# Shaping a minibinder against HutX

A methionine sits in a loop of HutX, just beyond a strand that carries a phenylalanine, with a flexible, greasy side chain of the kind that can mold itself to a partner. HutX, the target here, is a cytosolic carrier protein of heme utilization from Enterobacteriaceae, and the binder was a helical miniprotein of 66 residues.

Target sequence: MMEKSLQEFLHSEPDCILEHVARHYQTTLLEVVRQLPGSKMIAGTHFDEVWQEVTTWGRVLLLIHTEDVILECSIALPPGFYSHGYFNLQGKEQVSGHIKAGHCCNIAFIERKFMAMDAATILFFNAAGSAMLKIFVARDDRHQLIPQQLAAFRALRQTLAQ

Starting binder: MEELEIILSRFFEDEKSRRLARRMVKAIEDDDEEEQEEILRYLKKRNSSAYYAVKYYLKYGYMPNY

A model of the two together, with the target as the first chain:
Amino acid sequence: MMEKSLQEFLHSEPDCILEHVARHYQTTLLEVVRQLPGSKMIAGTHFDEVWQEVTTWGRVLLLIHTEDVILECSIALPPGFYSHGYFNLQGKEQVSGHIKAGHCCNIAFIERKFMAMDAATILFFNAAGSAMLKIFVARDDRHQLIPQQLAAFRALRQTLAQ
Amino acid sequence: MEELEIILSRFFEDEKSRRLARRMVKAIEDDDEEEQEEILRYLKKRNSSAYYAVKYYLKYGYMPNY
Repeated sequence: MMEKSLQEFLHSEPDCILEHVARHYQTTLLEVVRQLPGSKMIAGTHFDEVWQEVTTWGRVLLLIHTEDVILECSIALPPGFYSHGYFNLQGKEQVSGHIKAGHCCNIAFIERKFMAMDAATILFFNAAGSAMLKIFVARDDRHQLIPQQLAAFRALRQTLAQ
Repeated sequence: MEELEIILSRFFEDEKSRRLARRMVKAIEDDDEEEQEEILRYLKKRNSSAYYAVKYYLKYGYMPNY
């Protein structure tokens, strides 16, 4: 066997770009994250619990990453309410929108080095194994993870991924 | 200076970062894919984080803020 398995690659390349790995191995981002060392996966039915908790963290980085767009939003995560089959964001002038929260099948917590920096990320996966969106613990002006948010991230992960 | 030099300075001393950035910029300007790949192979061997940072920048034109 001349090529590393996905699992072997992820162990040997801990700072790799996960979307590029998924494309290379012709698999989903969900599958890549499942094999990522230290990842924790929970059912998407926890969407409300996770979202509500993150609304209390202050400024986070919300990421939409598709084949066509990478959109980074440094914001306080807005609360939402259900109406007409959507989780409707109440972000006023900063951010608003509609999420089909019922499409979320899995939620993952990952903590890894990324470009030599610590990173802590929550990923919301649809049934196709694509990330609907990601939330990153924010960084201070010295590019370090905000300790309060990191602690809250770890506490949430421990509570939900028993 | 160039965004690429700034990126590389996170992983290498200033002079090496400047030299590698100039080399990569010239390779891009000359549309020299073989030289670009050679530089990437060097980065991968020396510092995998630098390799992935530069690869990201070459694909998207900026560094992530996360």

Every structure and every effect on binding described here came from computation, with no experiment behind it. Each round applied one or more mutations to the working design, the best binder up to that point, and was judged against it.

## Round 1

With R10→I, S49→D and Y62→F introduced, the predicted affinity of the binder for HutX fell. The mutations lay in the binder's first helix, fourth helix and C-terminal loop. Neither the starting design nor this variant could be placed reliably on the target, so no contact accounted for the drop.

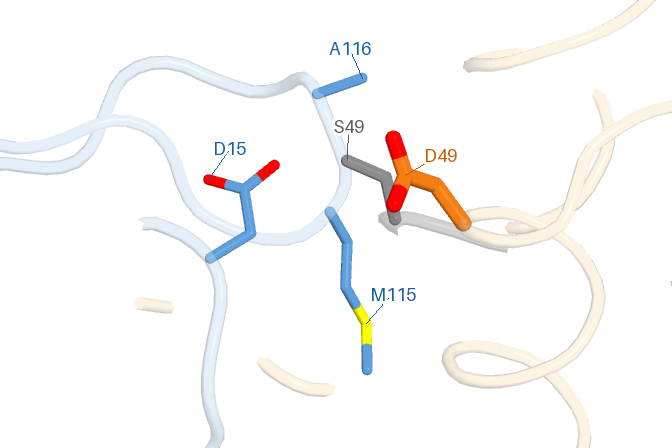
Binder mutation S49→D with target D15, M115 and A116, showing the old side chain in gray, the new one in orange and target residues in blue. Each close-up shows one of several predicted models, with close polar atoms joined by dashes; the text follows the consensus of the predictions, so the two can differ.

## Round 2

S49→R left the modelled hold on the target looser than that of the working design. Because it came alone, the cost belonged to replacing a small serine in helix 4 with a long, positive side chain. Without a trustworthy pose, I could not say whether size or charge was responsible.

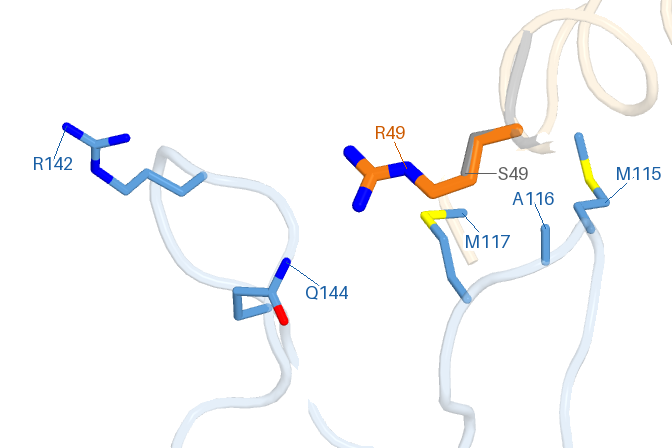
S49→R with target M115, A116, M117, R142 and Q144, the old binder laid onto the new pose.

## Round 3

The computed consequence of R22→Q, K44→Y and S48→K was no real difference in binding. Positive charges left helices 2 and 3, and a new one appeared in helix 4. The binder's placement remained uncertain, and opposing effects may have cancelled.

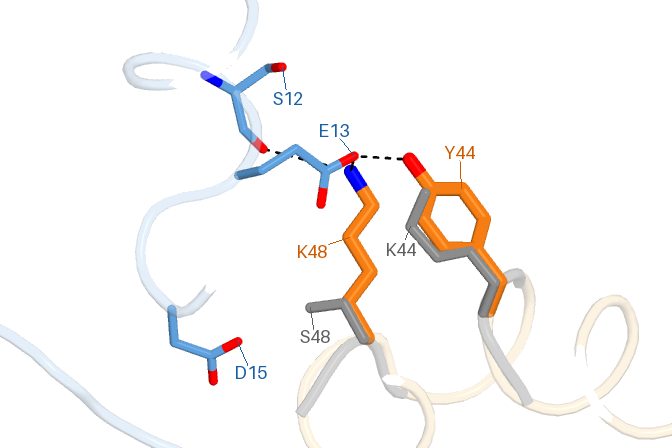
S48→K and K44→Y with target S12, E13 and D15.

## Round 4

With F11→K, S48→L and A53→G in place, predicted affinity declined. Lysine put a charge where helix 1 had an aromatic ring, and glycine tends to destabilize a helix. Either could have hurt, as could the leucine, but there was no dependable complex in which to check.

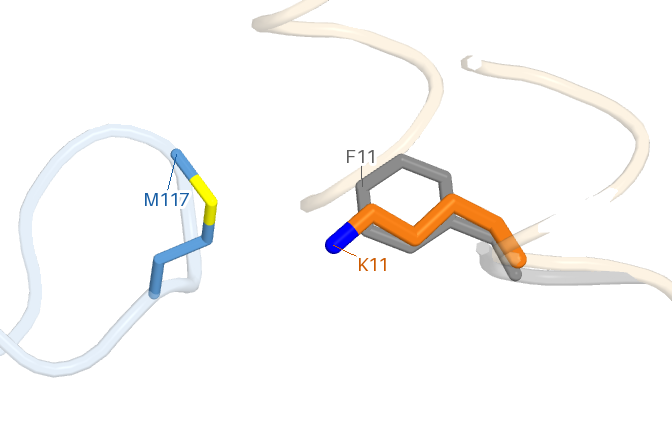
F11→K with target M117, the old binder laid onto the new pose.

## Round 5

Y66→K loosened the binder's predicted grip. The last residue of the chain exchanged a broad aromatic ring for a flexible, charged side chain. That exchange was unfavorable in this background, though the binding mode was too uncertain to show why.

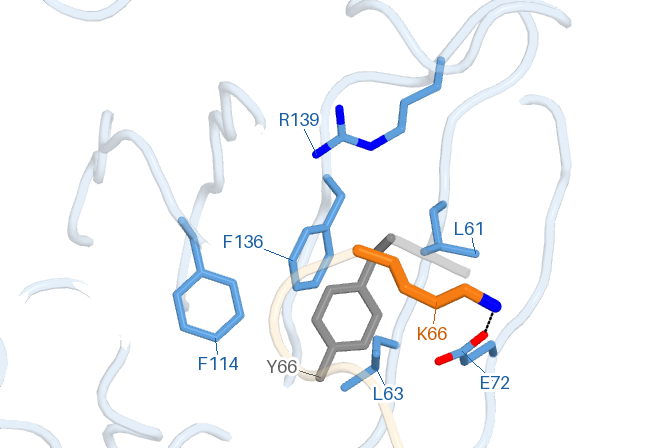
Y66→K with target L61, L63, E72, F114, F136 and R139.

## Round 6

For Y66→F, the calculation returned about the same binding as before. Phenylalanine keeps the ring and drops only the hydroxyl, which suggested that the hydroxyl was contributing little. The binder still had no well-defined position on HutX.

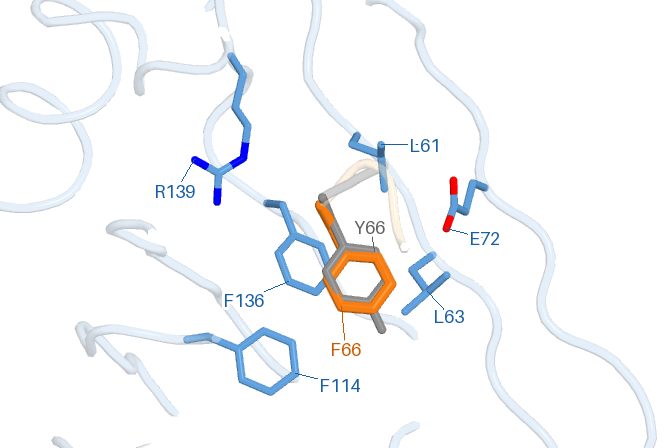
Y66→F with target L61, L63, E72, F114, F136 and R139.

## Round 7

Once K44→E, S48→G and Y62→F were introduced, predicted affinity went down. The set reversed a charge in helix 3, put a glycine into helix 4 and removed a hydroxyl from the C-terminal loop. No credible pose emerged to separate their effects.

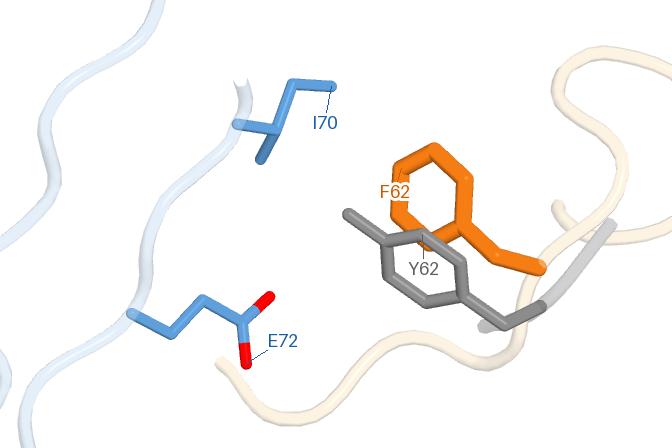
Y62→F with target I70 and E72.

## Round 8

Y56→F, Y62→T and Y66→F left the modelled hold weaker. Since Y66→F alone had been neutral, suspicion fell on the loss of the hydroxyl at binder position 56 or the ring at 62. With the complex unresolved, the starting sequence remained the working design.

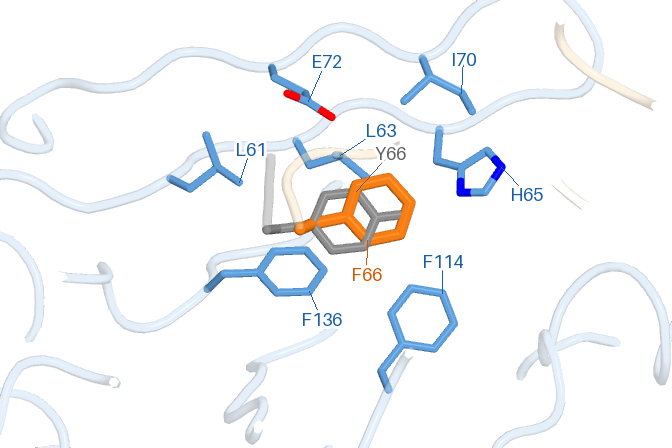
Y66→F with target L61, L63, H65, I70, E72, F114 and F136.

## Round 9

K44→H with Y62→F brought a predicted gain in binding, and the binder now took up a pose that could be interpreted. Its H44, in helix 3, hydrogen-bonded to E13 in a target loop, a natural pairing of an imidazole donor with a carboxylate. Binder F62 made no persistent contact with HutX.

The histidine was the more obvious contributor, but neither mutation was tested alone, and the phenylalanine may have acted indirectly. Both were carried forward.

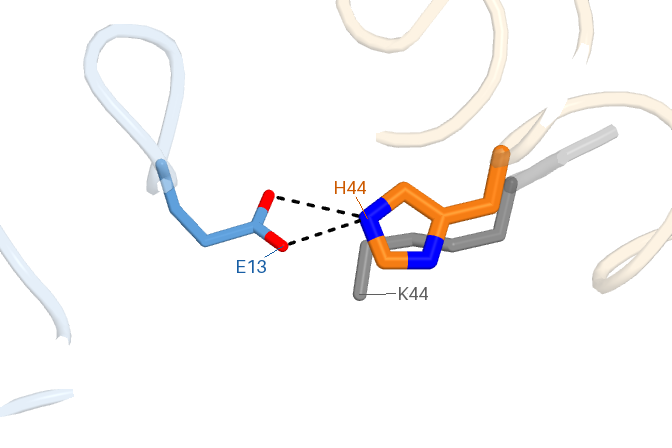
K44→H with target E13.

## Round 10

With F62→Y and N65→R introduced, predicted affinity fell sharply and the pose became unreliable again. Binder N65 had lain against E72 on a target strand, hydrogen-bonding to it through both backbone and side chain. Arginine might seem a good partner for a glutamate, but it may be too long for such a close fit. The restored hydroxyl at binder position 62 could also have been responsible.

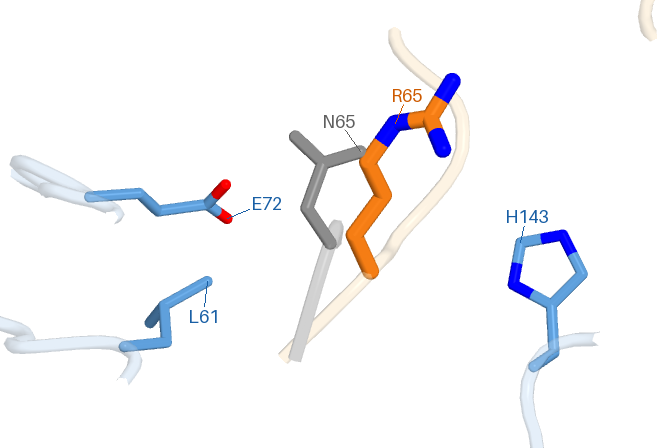
N65→R with target L61, E72 and H143, the variant laid onto the earlier design's pose.

## Round 11

F11→Y, S48→A and A53→G left the computed hold looser than the working design's. Binder Y11 rested on target M115 and A116 as the phenylalanine had, and A48, like the serine, only grazed target D15. The visible change was at binder position 53, where alanine had packed against the target's loop methionine, M115, and glycine hardly reached it. Losing that methyl group, along with some helix stability, was a plausible cause.

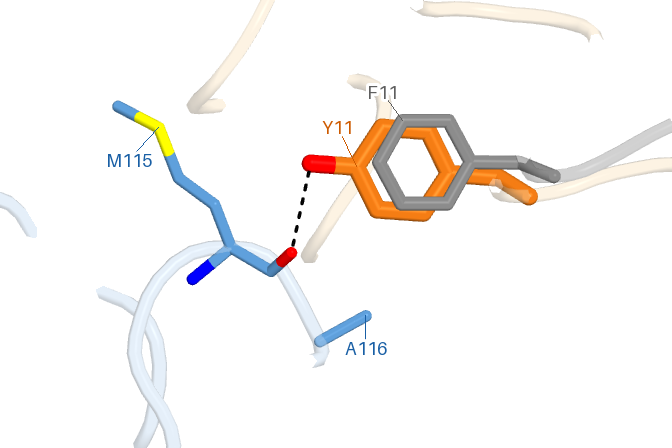
F11→Y with target M115 and A116.

## Round 12

The predicted result of F11→L and H44→Y was a loss of binding, and the binder no longer settled convincingly on the target. F11 had covered target M115 and A116, while H44 had bonded to target E13. A smaller hydrophobe and a longer donor may each have fitted less well, but their shares could not be separated.

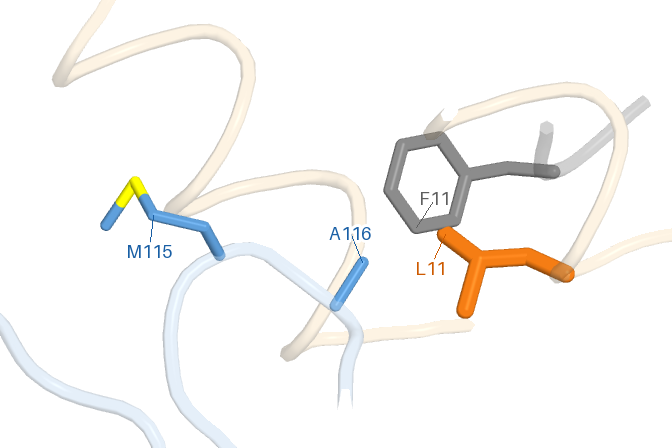
F11→L with target M115 and A116.

## Round 13

With Y52→F and Y66→D introduced, predicted affinity held roughly steady, although the binder shifted. Binder Y52 had hydrogen-bonded to target E13 and packed along E13, D15, C16 and I17. Lacking the hydroxyl, F52 lay against target D15, I17, F114 and M115.

Binder Y66 had sat among target L61, L63, E72, F114 and F136, with its backbone bonded to R139. D66 instead lay by target I17 and F114, formed a salt bridge and a backbone hydrogen bond with R112, and bonded to the backbone of L18.

Elsewhere, binder Y60, F62 and P64 gained packing on target H20, I70 and I17, respectively, while binder R10, H44 and S49 lost contacts with target M115, E13 and A116. One set of interactions had apparently been traded for another of similar worth, and the variant was not kept.

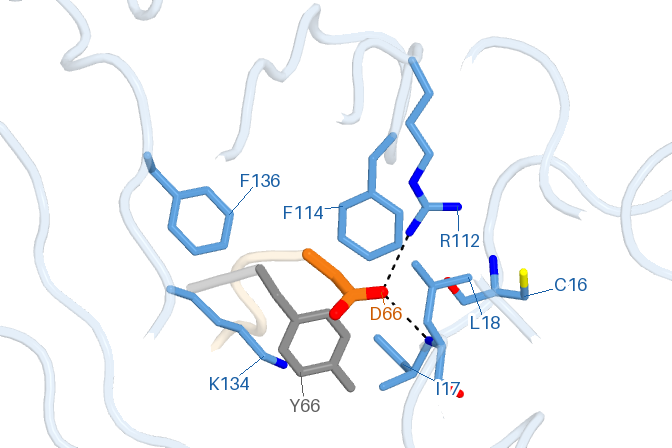
Y66→D with target C16, I17, L18, R112, F114, K134 and F136, the old binder laid onto the new pose.

## Round 14

S49→P, K55→M and K59→E, all in helix 4, tightened the modelled hold. P49 gave up the serine's hydrogen bonds to target D15 but packed on D15, M115 and A116. Proline is often comfortable in the first turn of a helix, and may have stiffened this one. M55 brushed target I17 and H20, where the lysine had made no lasting contact.

E59 kept the packing on target H20 and added a salt bridge to R23 on the same target helix. Placing an acid near that arginine made chemical sense, though no mutation could be credited individually. All three entered the working design.

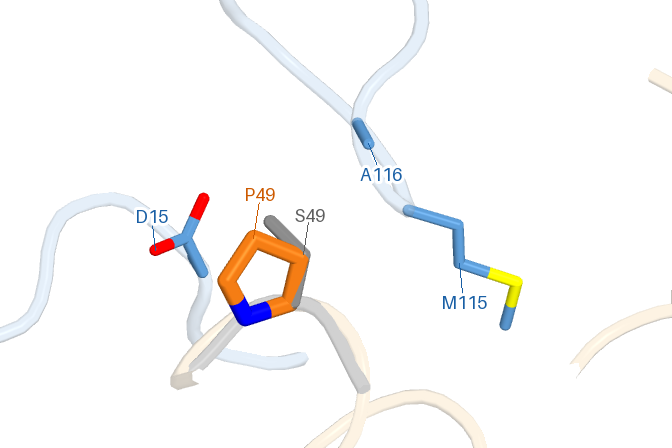
S49→P with target D15, M115 and A116.

## Round 15

F11→L, Y60→L and F62→I produced a large predicted loss, leaving no reliable pose. Binder F11 had packed on target M115 and A116, Y60 had hydrogen-bonded to target H65 and lain against H65 and I70, and F62 had by now come to rest on I70 too. The replacements were all hydrophobic, so the missing ingredient was probably the reach of the rings or the tyrosine's hydroxyl.

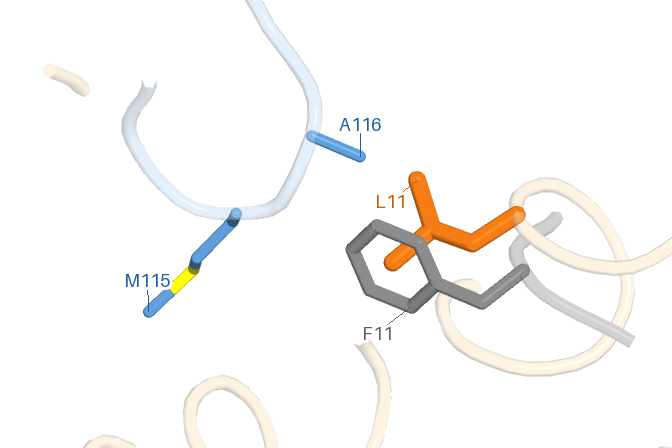
F11→L with target M115 and A116, the variant laid onto the earlier design's pose.

## Round 16

With S48→N, F62→W and P64→L introduced, predicted affinity dropped steeply. N48 lost the serine's hydrogen bond to target D15, and the bulkier W62 moved from target I70 to M115. Where the proline had packed on target F114 and M115, L64 made a backbone hydrogen bond to E72.

Binder R10 gained contact with target H143, and Y56 with target F114, but P49 came off target D15 and Y66 lost its packing on target L63 and E72. A larger ring and the loss of a rigid proline had probably reshaped the C-terminal loop.

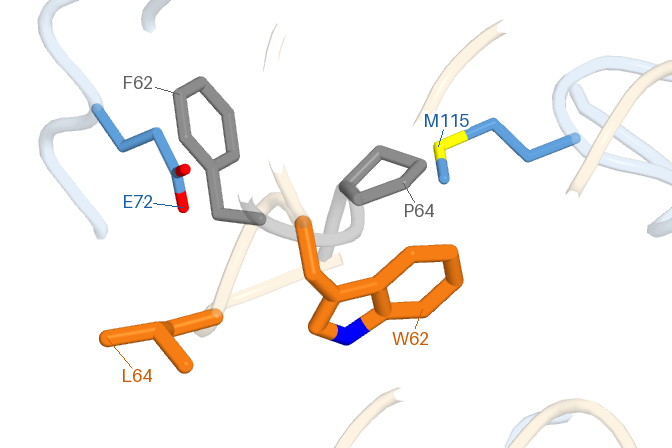
P64→L and F62→W with target E72 and M115, the old binder laid onto the new pose.

## Round 17

H44→D and Y52→R left the computed hold far looser and the placement uncertain. Both original residues had hydrogen-bonded to target E13, with the Y52 ring also lying along target D15, C16 and I17. Aspartate would be expected to repel E13, and arginine, despite its complementary charge, may have been a poor substitute for the ring.

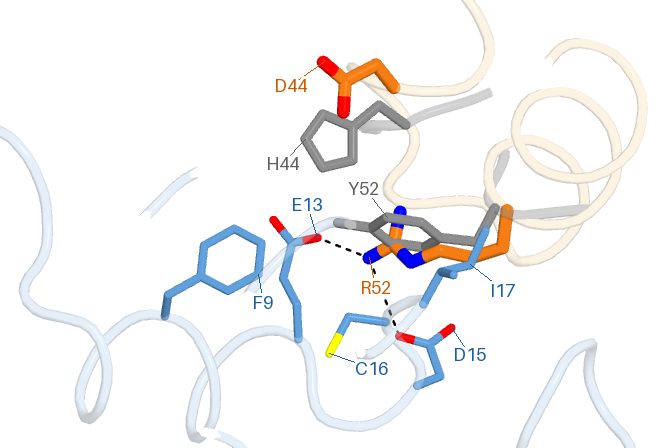
Y52→R and H44→D with target F9, E13, D15, C16 and I17.

## Round 18

The computed consequence of S48→R was a large gain in binding. The serine had offered a hydrogen bond to target D15. Arginine formed a salt bridge with D15, packed along E13 and D15, and reached the backbone of target S12 with a hydrogen bond. These gains evidently outweighed the packing lost between binder F11, P49 and P64 and target M115, D15 and F114, respectively.

A long side chain with a positive, multi-donor tip seems well suited to this acidic loop. Lysine here had brought no gain in round 3, though with other mutations and in an earlier background, so charge alone may not suffice. R48 was carried forward.

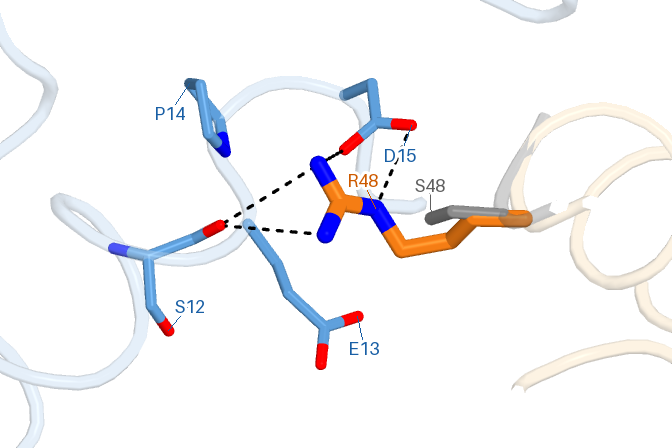
S48→R with target S12, E13, P14 and D15.

## Round 19

With F11→L introduced alone, predicted affinity fell a long way. This was striking because F11 now only skimmed target M115 and A116, and the leucine still packed on A116.

The larger changes were at the acidic loop. Binder R48 lost its bonds to target D15 and the S12 backbone and paired with E13 instead, H44 lost its packing on E13, and P49 returned to D15. I would infer that F11 helps position the binder's helices, which fits with every set that replaced it having scored worse.

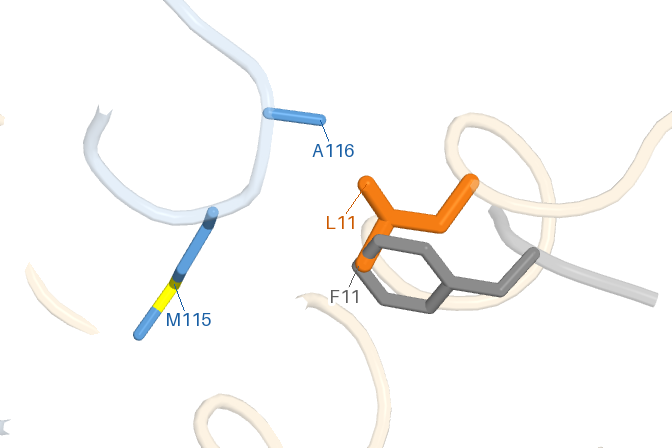
F11→L with target M115 and A116.

## What HutX wants from a binder

The best design was that of round 18, carrying K44→H, S48→R, S49→P, K55→M, K59→E and Y62→F. It had a well-defined modelled interface and was predicted to bind far better than the start.

Final binder: MEELEIILSRFFEDEKSRRLARRMVKAIEDDDEEEQEEILRYLHKRNRPAYYAVMYYLEYGFMPNY

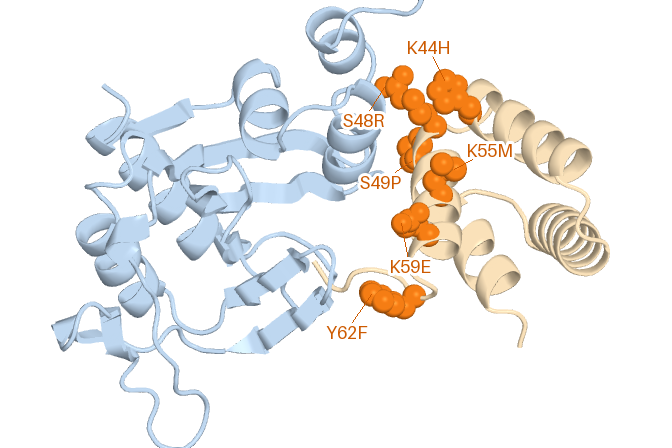
The whole final complex, with the target in pale blue, the binder in pale orange and side chains that differ from the start as orange spheres.

The predictions favor donors and positive charge facing the target's acidic loop. Binder H44 and Y52 bonded to E13, while R48, the only improvement traced to a single mutation, engaged D15 and the S12 backbone. Near target H20 and R23 the favored charge appears to be negative, as in binder E59.

Around target M115, they favor close nonpolar packing, supplied by binder P49, A53, Y56, M63 and P64, with Y56 also covering target I17. Over the target's strands they favor rings: binder Y60 and F62 at H65 and I70, and Y66 against L61, L63, F114 and F136. Binder N65 provides a compact polar partner for target E72. Position 66 has some latitude, since phenylalanine was neutral early on and aspartate was tolerated alongside Y52→F in a shifted pose.

The clearest things to avoid are leucine in place of binder F11 and, in the starting background, arginine at 49 or lysine at 66. On the weaker evidence of combined mutations, the predictions also disfavor an acid at 44, glycine in helix 4, arginine at 52 or 65, loss of the proline at 64, and loss or enlargement of the rings at 60 and 62.